Designing a nanobody against a plasmid stabilization system protein

The surface that the binder covers on this Clostridium thermobutyricum protein spans helices, strands and loops, and mixes hydrophobic, polar and charged side chains. All structures and outcomes here are computed predictions, with no experimental check.

Target sequence: MSIDVKFSDHAIERVKKRLGLNKKALERHIVKVVSDGVRFDELKGKLKQYATSLYYRKNIYPKIIVYNRFIYLFDDENVLITICYVPSELIKSADQQQKYKIKKVV

Starting nanobody: DVQLVESGGGVVQPGGSLRLSCVASGYTVSSLFIGWYRQAPGKEREKVAHIAFNGGTYYADSAKGRFTISRDESKNTVYLQMNSLRPEDTAAYYCRAPTSTSFVLYWGQGTLVTVSS

Modelled complex:
């Protein structure tokens, strides 16, 4: 296995504030995000449109994963740069797409 | 399939210039995030520059002011123009279009740049 995920200081701070996870817990959590999260190419509908706008607006996040109502933004070198909430109007769609992804993997 | 082919490397004197090419097939270059990376002997691979979907660019501090990334949609190609080259720019240079589908990084053969007197 050659997965190499690193964390910016900003991402560590955001994860602590938003998810209550310290760096050690984040290291375990990110494995679940990468394995179970809905990747950008798997997203559908308005959630896909929203994620697409993040690509165009941010310039530096070519990798996006949606996992459990958060959006994880990675750079081209697998550094987690930040997280943000799924917009409230898209939460239902995000939950449904997460459930479908979990069923498909199992 | 996104297939990327690097070319344009060579041997050049300090202060010289080279233009590297990254030719895409299977996708339009304006739909890709494309980065240039390099690895000198005995060193870790490092990012040099990128051009994003919207045309926005990024340069590492080591490249700022000397290197320019651009794209030509008619040739489906991304260029790295390297000016004022120094011996420390000697490396294999790679272009990549990272995808959201894998956290395993794949590197092609690259194109070798040697800056020496």
């Amino acid at each position: 296995m050659s997965i190499d995920v690193k964390f910016s200081d900003h991402a560590i701070e955001r994860v602590k504030k938003r998810l209550g996870l310290n760096k050690k817990a984040l290291e375990r959590h990110i494995v679940k995000v990468v394995s179970d999260g809905v990747r950008f190419d798997e997203l559908k509908g308005k959630l896909k449109q929203y994620a697409t706008s993040l690509y165009y607006r941010k310039n530096i996040y070519p990798k996006i994963i949606v996992y459990n109502r958060f959006i994880y933004l990675f750079d081209d070198e697998n550094v987690l740069i930040t997280i943000c909430y799924v917009p409230s109007e898209l939460i239902k769609s995000a939950d449904q797409q997460q459930k479908y992804k979990i069923k498909k993997v199992v | 399939d996104v297939q990327l082919v690097e070319s344009g490397g060579g041997v050049v004197q300090p202060g010289g210039s080279l233009r590297l090419s990254c030719v895409a097939s299977g996708y339009t270059v304006s739909s890709l995030f494309i980065g240039w990376y390099r690895q000198a002997p005995g060193k870790e691979r490092e990012k040099v520059a990128h051009i994003a979907f919207n045309g926005g660019t990024y340069y590492a501090d080591s490249a700022k002011g000397r290197f320019t990334i651009s794209r030509d949609e008619s040739k489906n190609t991304v260029y790295l123009q390297m000016n004022s080259l120094r011996p420390e720019d000697t490396a294999a240079y790679y272009c990549r279009a990272p995808t959201s589908t894998s956290f395993v990084l794949y590197w092609g053969q690259g194109t070798l740049v040697t800056v020496s007197s």

Numbering runs sequentially along each chain, without an antibody scheme. At the start, the binder's CDR1 residue F33 rests against target P62 and D76, while its framework residues Y37 and K47 also engage D76. CDR2 lies along target Y55, Y56 and N59. In CDR3, binder F103 sits among target V5, V34, I65 and F74. Each design mutates the running best, initially this nanobody, and is compared with it.

Q: Is the F33L, A52N variant predicted to lose affinity for the target?

A: Yes, predicted affinity falls, and the running best stays. Binder F33 lies against target P62 and D76, and A52 in CDR2 against target N59. The variant cannot be placed reliably, so its contacts offer no explanation.

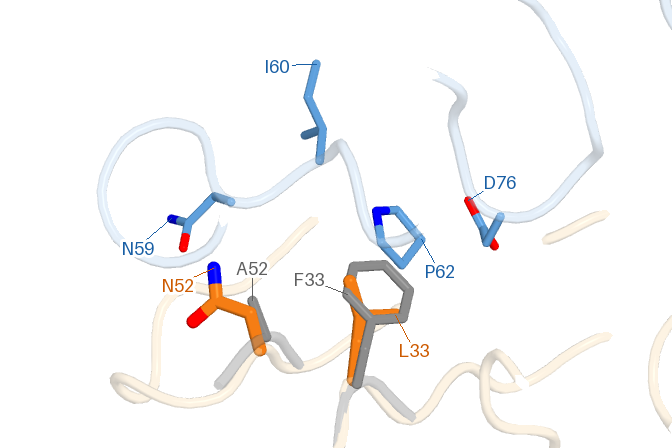
F33L and A52N laid onto the earlier pose near target N59, P62 and D76, with old side chains gray, new ones orange and target residues blue. In every panel, a dashed line is a polar contact in that particular model; the text counts only contacts that most of the models share.

Q: How does the A52N, P98T variant compare with the running best in predicted affinity?

A: It comes out ahead and becomes the running best. Binder N52 hydrogen bonds to the backbone of target N59. In CDR3, P98 lay against target P62 and D76, whereas T98 touches D76 and hydrogen bonds to target K63. Binder R96 also gains a salt bridge with D76. Polar groups probably suit these polar neighbors, though neither mutation earns separate credit.

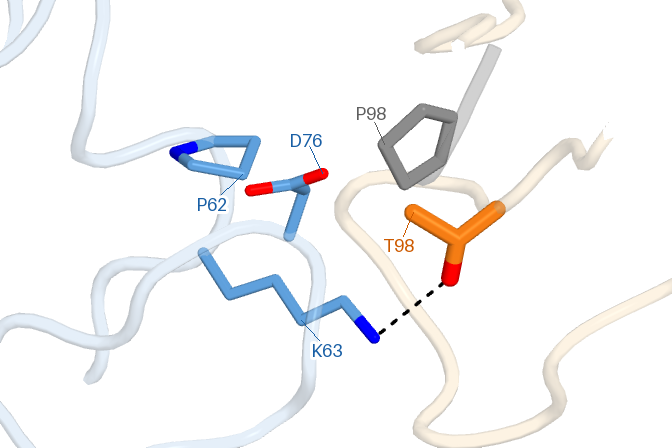
P98T beside target P62, K63 and D76.

Q: Would G56F with L105Q likely compromise the binder's predicted hold?

A: Unlikely; the hold is expected to stay about the same, and neither mutation is kept. In CDR2, F56 leans on target N59, which glycine only grazed. In CDR3, Q105 turns marginal contacts into a hydrogen bond with the backbone of target E77. Extra contacts alone do not guarantee a gain.

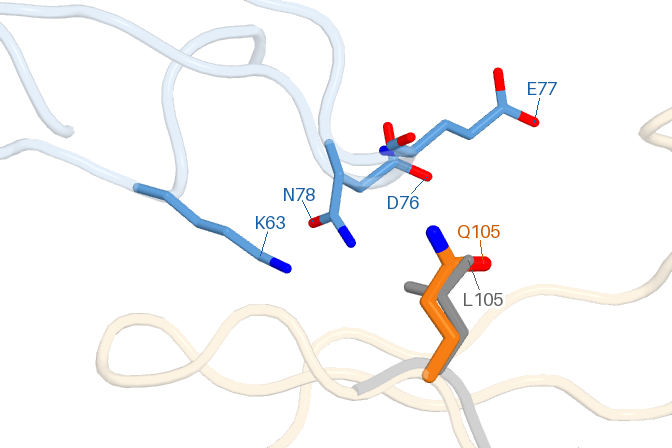
L105Q near target K63, D76, E77 and N78.

Q: Does the F53V, S102R variant lose affinity in the prediction?

A: Yes, the prediction is weaker, and both are dropped. In CDR2, V53 still touches target Y55 but gives up the backbone hydrogen bond to it and the contact with target P62. In CDR3, R102 retains serine's backbone bond to target K63, while binder T101 loses its bond to target R39. These lost links may explain the decline.

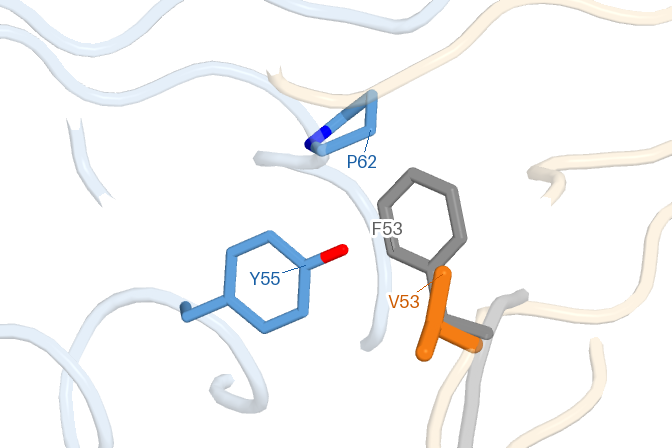
F53V beside target Y55 and P62.

Q: Where does the S100E, S102D variant stand against the running best?

A: It falls short in predicted affinity and is set aside. Binder S100 in CDR3 only brushes target P62 and K63, but glutamate brings a negative charge close to target D41, suggesting repulsion. Binder D102 keeps the backbone bond to K63.

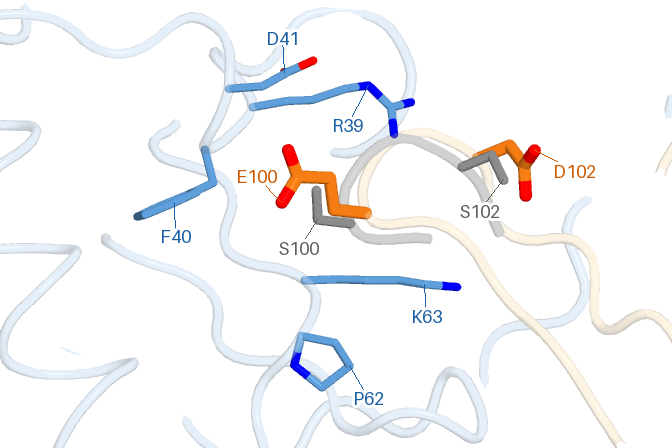
S100E and S102D near target R39, D41, P62 and K63.

Q: Would R96L with F103N be expected to loosen the binder's grip?

A: Yes, the predicted loss is large, and neither is kept. Binder R96 forms salt bridges with target D76 and E77, while F103 nestles among target I3, V5, V34, I65 and F74. The variant has no dependable placement. Removing both a complementary charge and a hydrophobic anchor is a plausible cause.

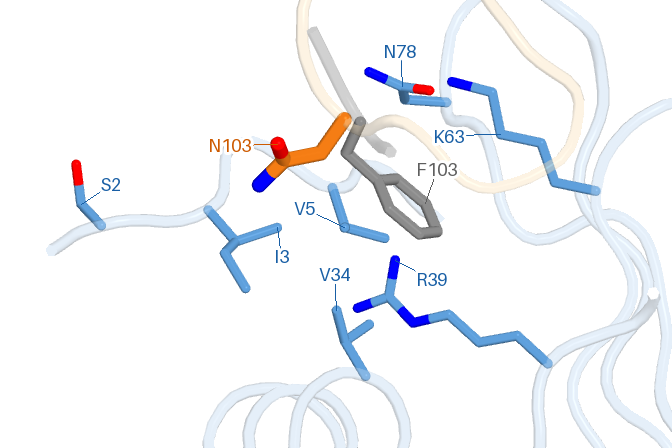
F103N laid onto the earlier pose near target I3, V5, V34 and N78.

Q: Is the S100K, F103V variant predicted to lose affinity?

A: Yes, predicted affinity drops sharply, and the running best stands. Again the model cannot settle on a binding position. Binder S100 had little contact to lose. Valine at 103 is hydrophobic but may be too short to fill the ring's place, although the new lysine could also contribute.

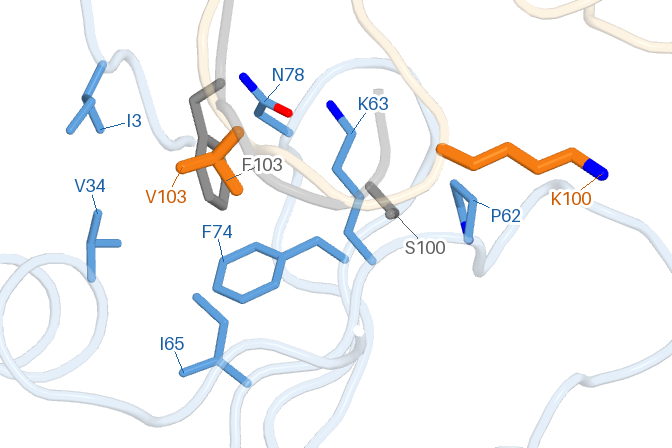
F103V and S100K near target V34, P62, K63, I65 and F74.

Q: How does the T98S, S102T variant measure up to the running best?

A: Its computed affinity is lower, so it is discarded. Binder S98 keeps the hydrogen bond to target K63 but, lacking threonine's methyl group, no longer fits against K63 and D76. Binder T102 loses the backbone bond to K63. Even conservative swaps seem able to disturb this fit.

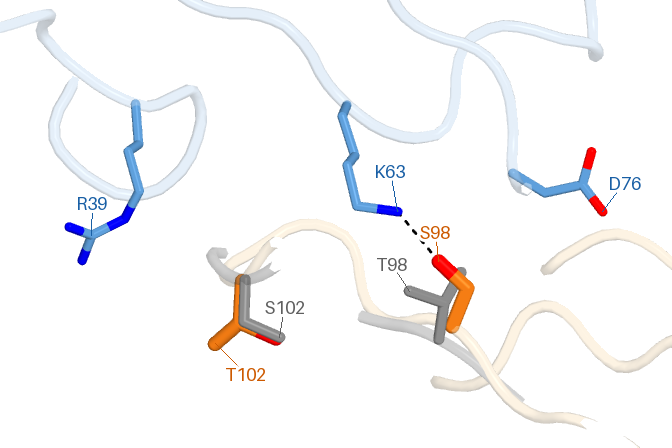
T98S and S102T near target R39, K63 and D76.

Q: Would T57F with L105P likely weaken the modelled hold?

A: Yes, the modelled hold weakens, and neither is retained. In CDR2, F57 turns a faint contact with target N59 into a backbone hydrogen bond. However, binder P105 makes no lasting contact, and binder T98 and S102 both lose their bonds to target K63. Proline's constrained backbone may reshape CDR3.

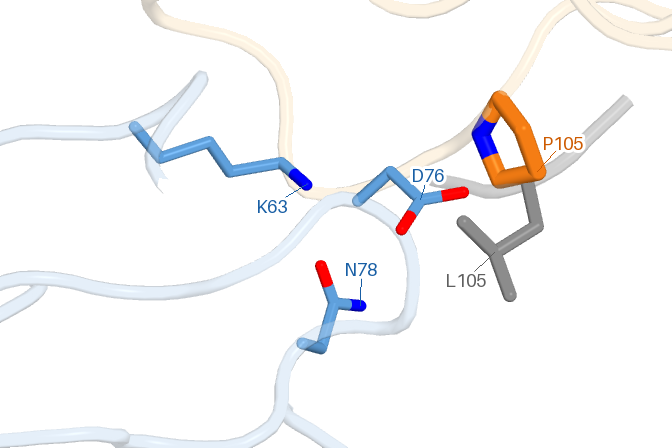
L105P near target K63, D76 and N78.

Q: Does the S100N, T101N variant lose predicted affinity?

A: No, it is predicted to gain, and becomes the running best. Binder N100 reaches a hydrogen bond with target Y55, where serine hardly met the target. Binder N101 keeps the backbone bond to target R39 and now hydrogen bonds to target D41. Neutral amides plausibly suit this spot because they offer hydrogen bonds without charge repulsion.

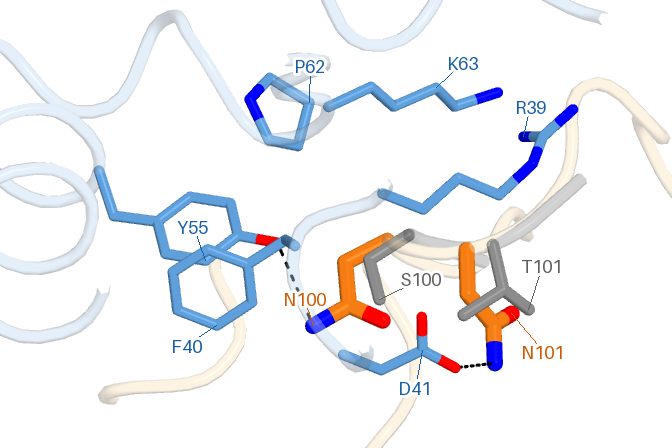
S100N and T101N near target R39, D41, Y55 and P62.

Q: How does the T98S, F103H variant compare with the running best?

A: It falls far short in predicted affinity and is dropped. Binder S98 again keeps only its bond to target K63. Binder H103 still touches target V34, F74 and N78 and gains a hydrogen bond to R39, but loses target I3, V5 and I65. A smaller, polar ring appears to fill this hydrophobic site poorly.

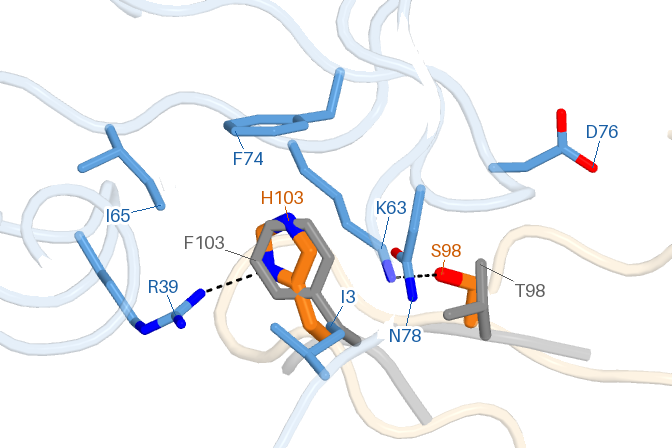
F103H and T98S near target I3, R39, K63, I65 and F74.

Q: Would N101D with L105F compromise the predicted hold?

A: Unlikely; it is expected to stay about the same, and the running best remains. Binder D101 loses its bonds to target R39 and D41 and puts like charges together at D41. Meanwhile binder F105 settles against target E77 and N78, and binder K47 gains a salt bridge with E77. Gains and losses may cancel.

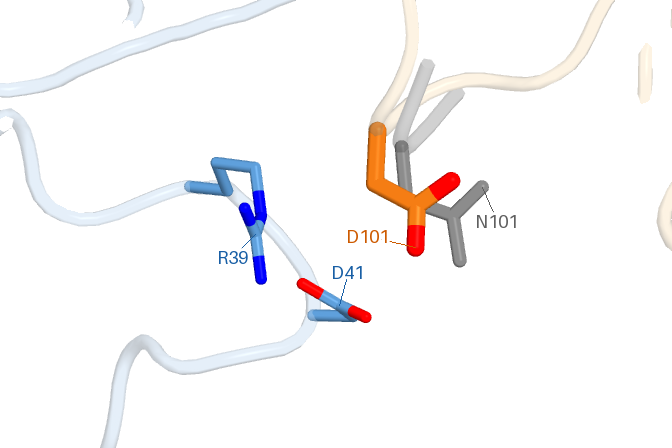
N101D beside target R39 and D41.

Q: Is the S102E, L105T variant expected to lose affinity?

A: Yes, predicted affinity declines, and both are left behind. Binder E102 preserves the backbone bond to target K63, T105 loses leucine's faint contacts, and binder Y37 slips away from target E77. These small changes do not clearly explain the result.

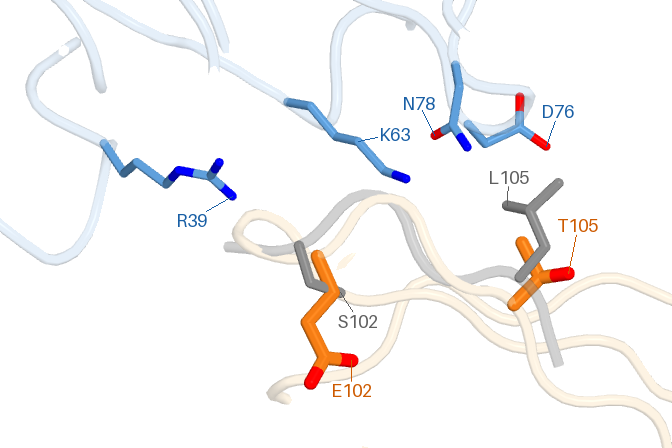
S102E and L105T near target R39, K63, D76 and N78.

Q: Where does the S102N, F103Y variant stand against the running best?

A: Far below it in predicted affinity, so it is not kept. No reliable pose emerges to compare with binder S102's bond to target K63 or F103's hydrophobic contacts. Tyrosine's hydroxyl may be hard to accommodate among nonpolar side chains, but the effect of N102 cannot be separated.

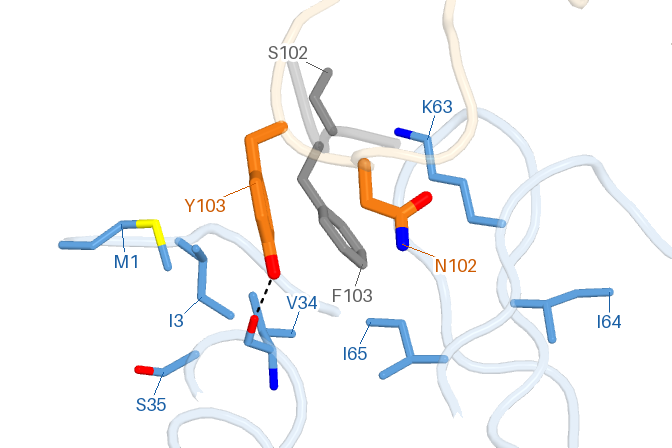
F103Y and S102N near target I3, V34, K63 and I65.

Q: Would F33L with F53D likely compromise the binder's modelled hold?

A: Unlikely; the predicted hold tightens greatly, making this the running best. Binder L33 keeps the contacts with target P62 and D76. Binder D53 exchanges phenylalanine's contact with P62 for a hydrogen bond to target Y55, whose hydroxyl makes it a natural partner for a carboxylate. Binder H50 switches its hydrogen bond from target N59 to D76, while binder Y37 and N52 lose bonds to D76 and N59, respectively. F33L also appeared in the first design, so its value may depend on its surroundings.

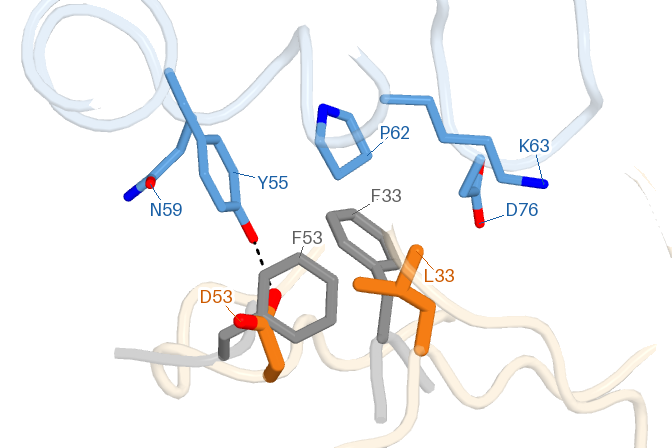
F33L and F53D near target Y55, N59, P62 and D76.

Q: Does the L33I, G56S variant lose affinity in the prediction?

A: No, predicted affinity rises, and it becomes the running best. Binder I33 maintains the contacts with target P62 and D76, and binder S56 rests on target N59, which glycine hardly reached. Binder N100 gains contact with target F40, though binder H50 loses its bond to D76. A slightly closer fit may be responsible.

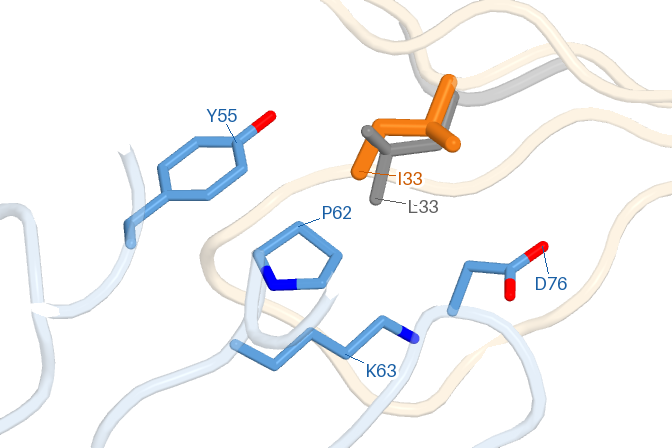
L33I near target Y55, P62, K63 and D76.

Q: How does the D53N, S56R variant compare with the running best?

A: Its predicted affinity is much lower, and it is set aside. Binder N53 still hydrogen bonds to target Y55 but no longer lies snugly against it. Binder R56 keeps contact with target N59 and adds a bond to the backbone of target Y56. Elsewhere, binder I33, N52 and N100 lose contacts with target D76, Y55 and F40, respectively. Losing the acid or adding a long cation may shift the whole interface.

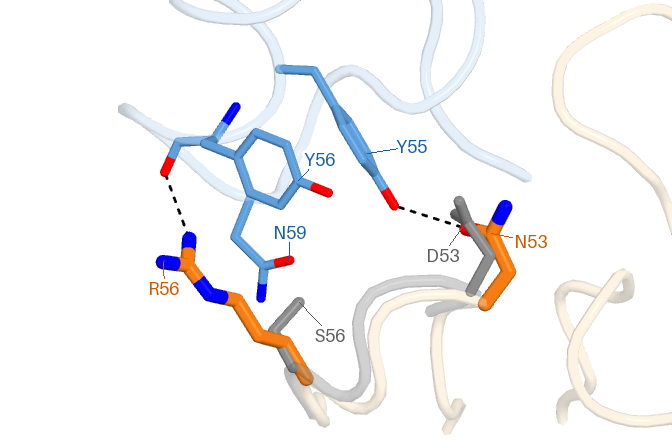
S56R and D53N beside target Y55, Y56 and N59.

Q: Would S56G with N100S be expected to loosen the hold?

A: Yes, the predicted hold is far weaker, and neither is kept. Both restore starting residues. Binder G56 only skims target N59, while S100 forfeits asparagine's contact with target F40 and its bond to the backbone of P62. Binder I33 and D53 also fit less closely. Together, S56 and N100 appear to help seat the binder.

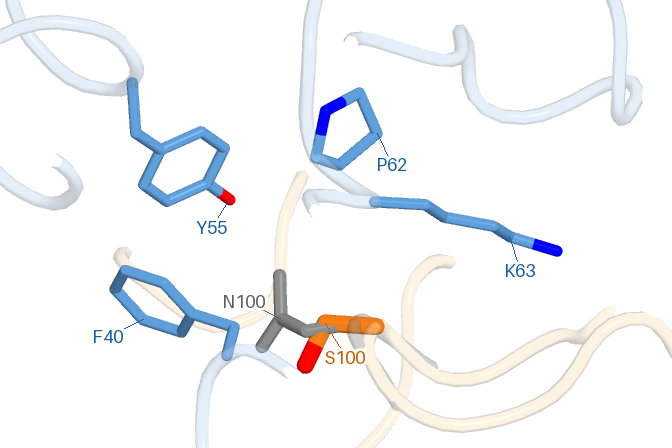
N100S near target F40, Y55, P62 and K63.

The best design overall is the one produced by L33I and G56S. It carries F33I, A52N, F53D, G56S, P98T, S100N and T101N relative to the start. Its interface is modelled with confidence, and it is predicted to bind far better than the starting nanobody.

Final nanobody: DVQLVESGGGVVQPGGSLRLSCVASGYTVSSLIIGWYRQAPGKEREKVAHINDNGSTYYADSAKGRFTISRDESKNTVYLQMNSLRPEDTAAYYCRATTNNSFVLYWGQGTLVTVSS

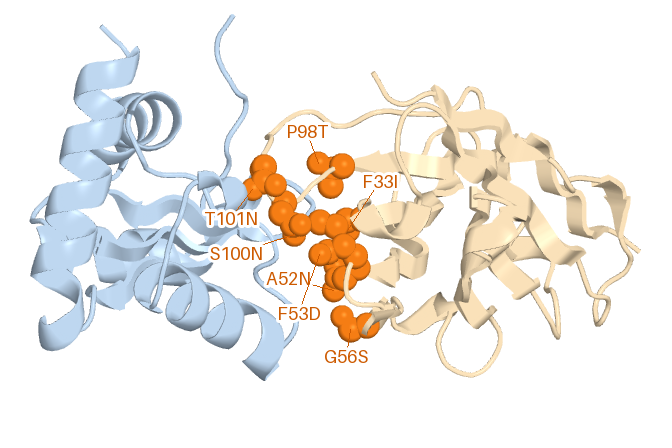
The final complex, with the target pale blue, the binder pale orange and side chains that differ from the start as orange spheres.

The predictions favor phenylalanine at binder position 103, set among target I3, V5, V34, I65 and F74. Every design with a smaller or more polar residue there fares far worse, although each carries a second mutation. Around target D76 and E77, they favor retaining binder R96, K47, Y37 and H50, with hydrophobic I33 against target P62 and D76.

Elsewhere, the predictions favor compact polar side chains: binder T98 and S102 at target K63, N100 and N101 along target R39 to D41, and N52, D53, N54 and S56 along target Y55 to N59. They discourage replacing binder S102, placing a charge at binder position 100, or putting proline at 105, and they warn against trading an established fit for one new hydrogen bond.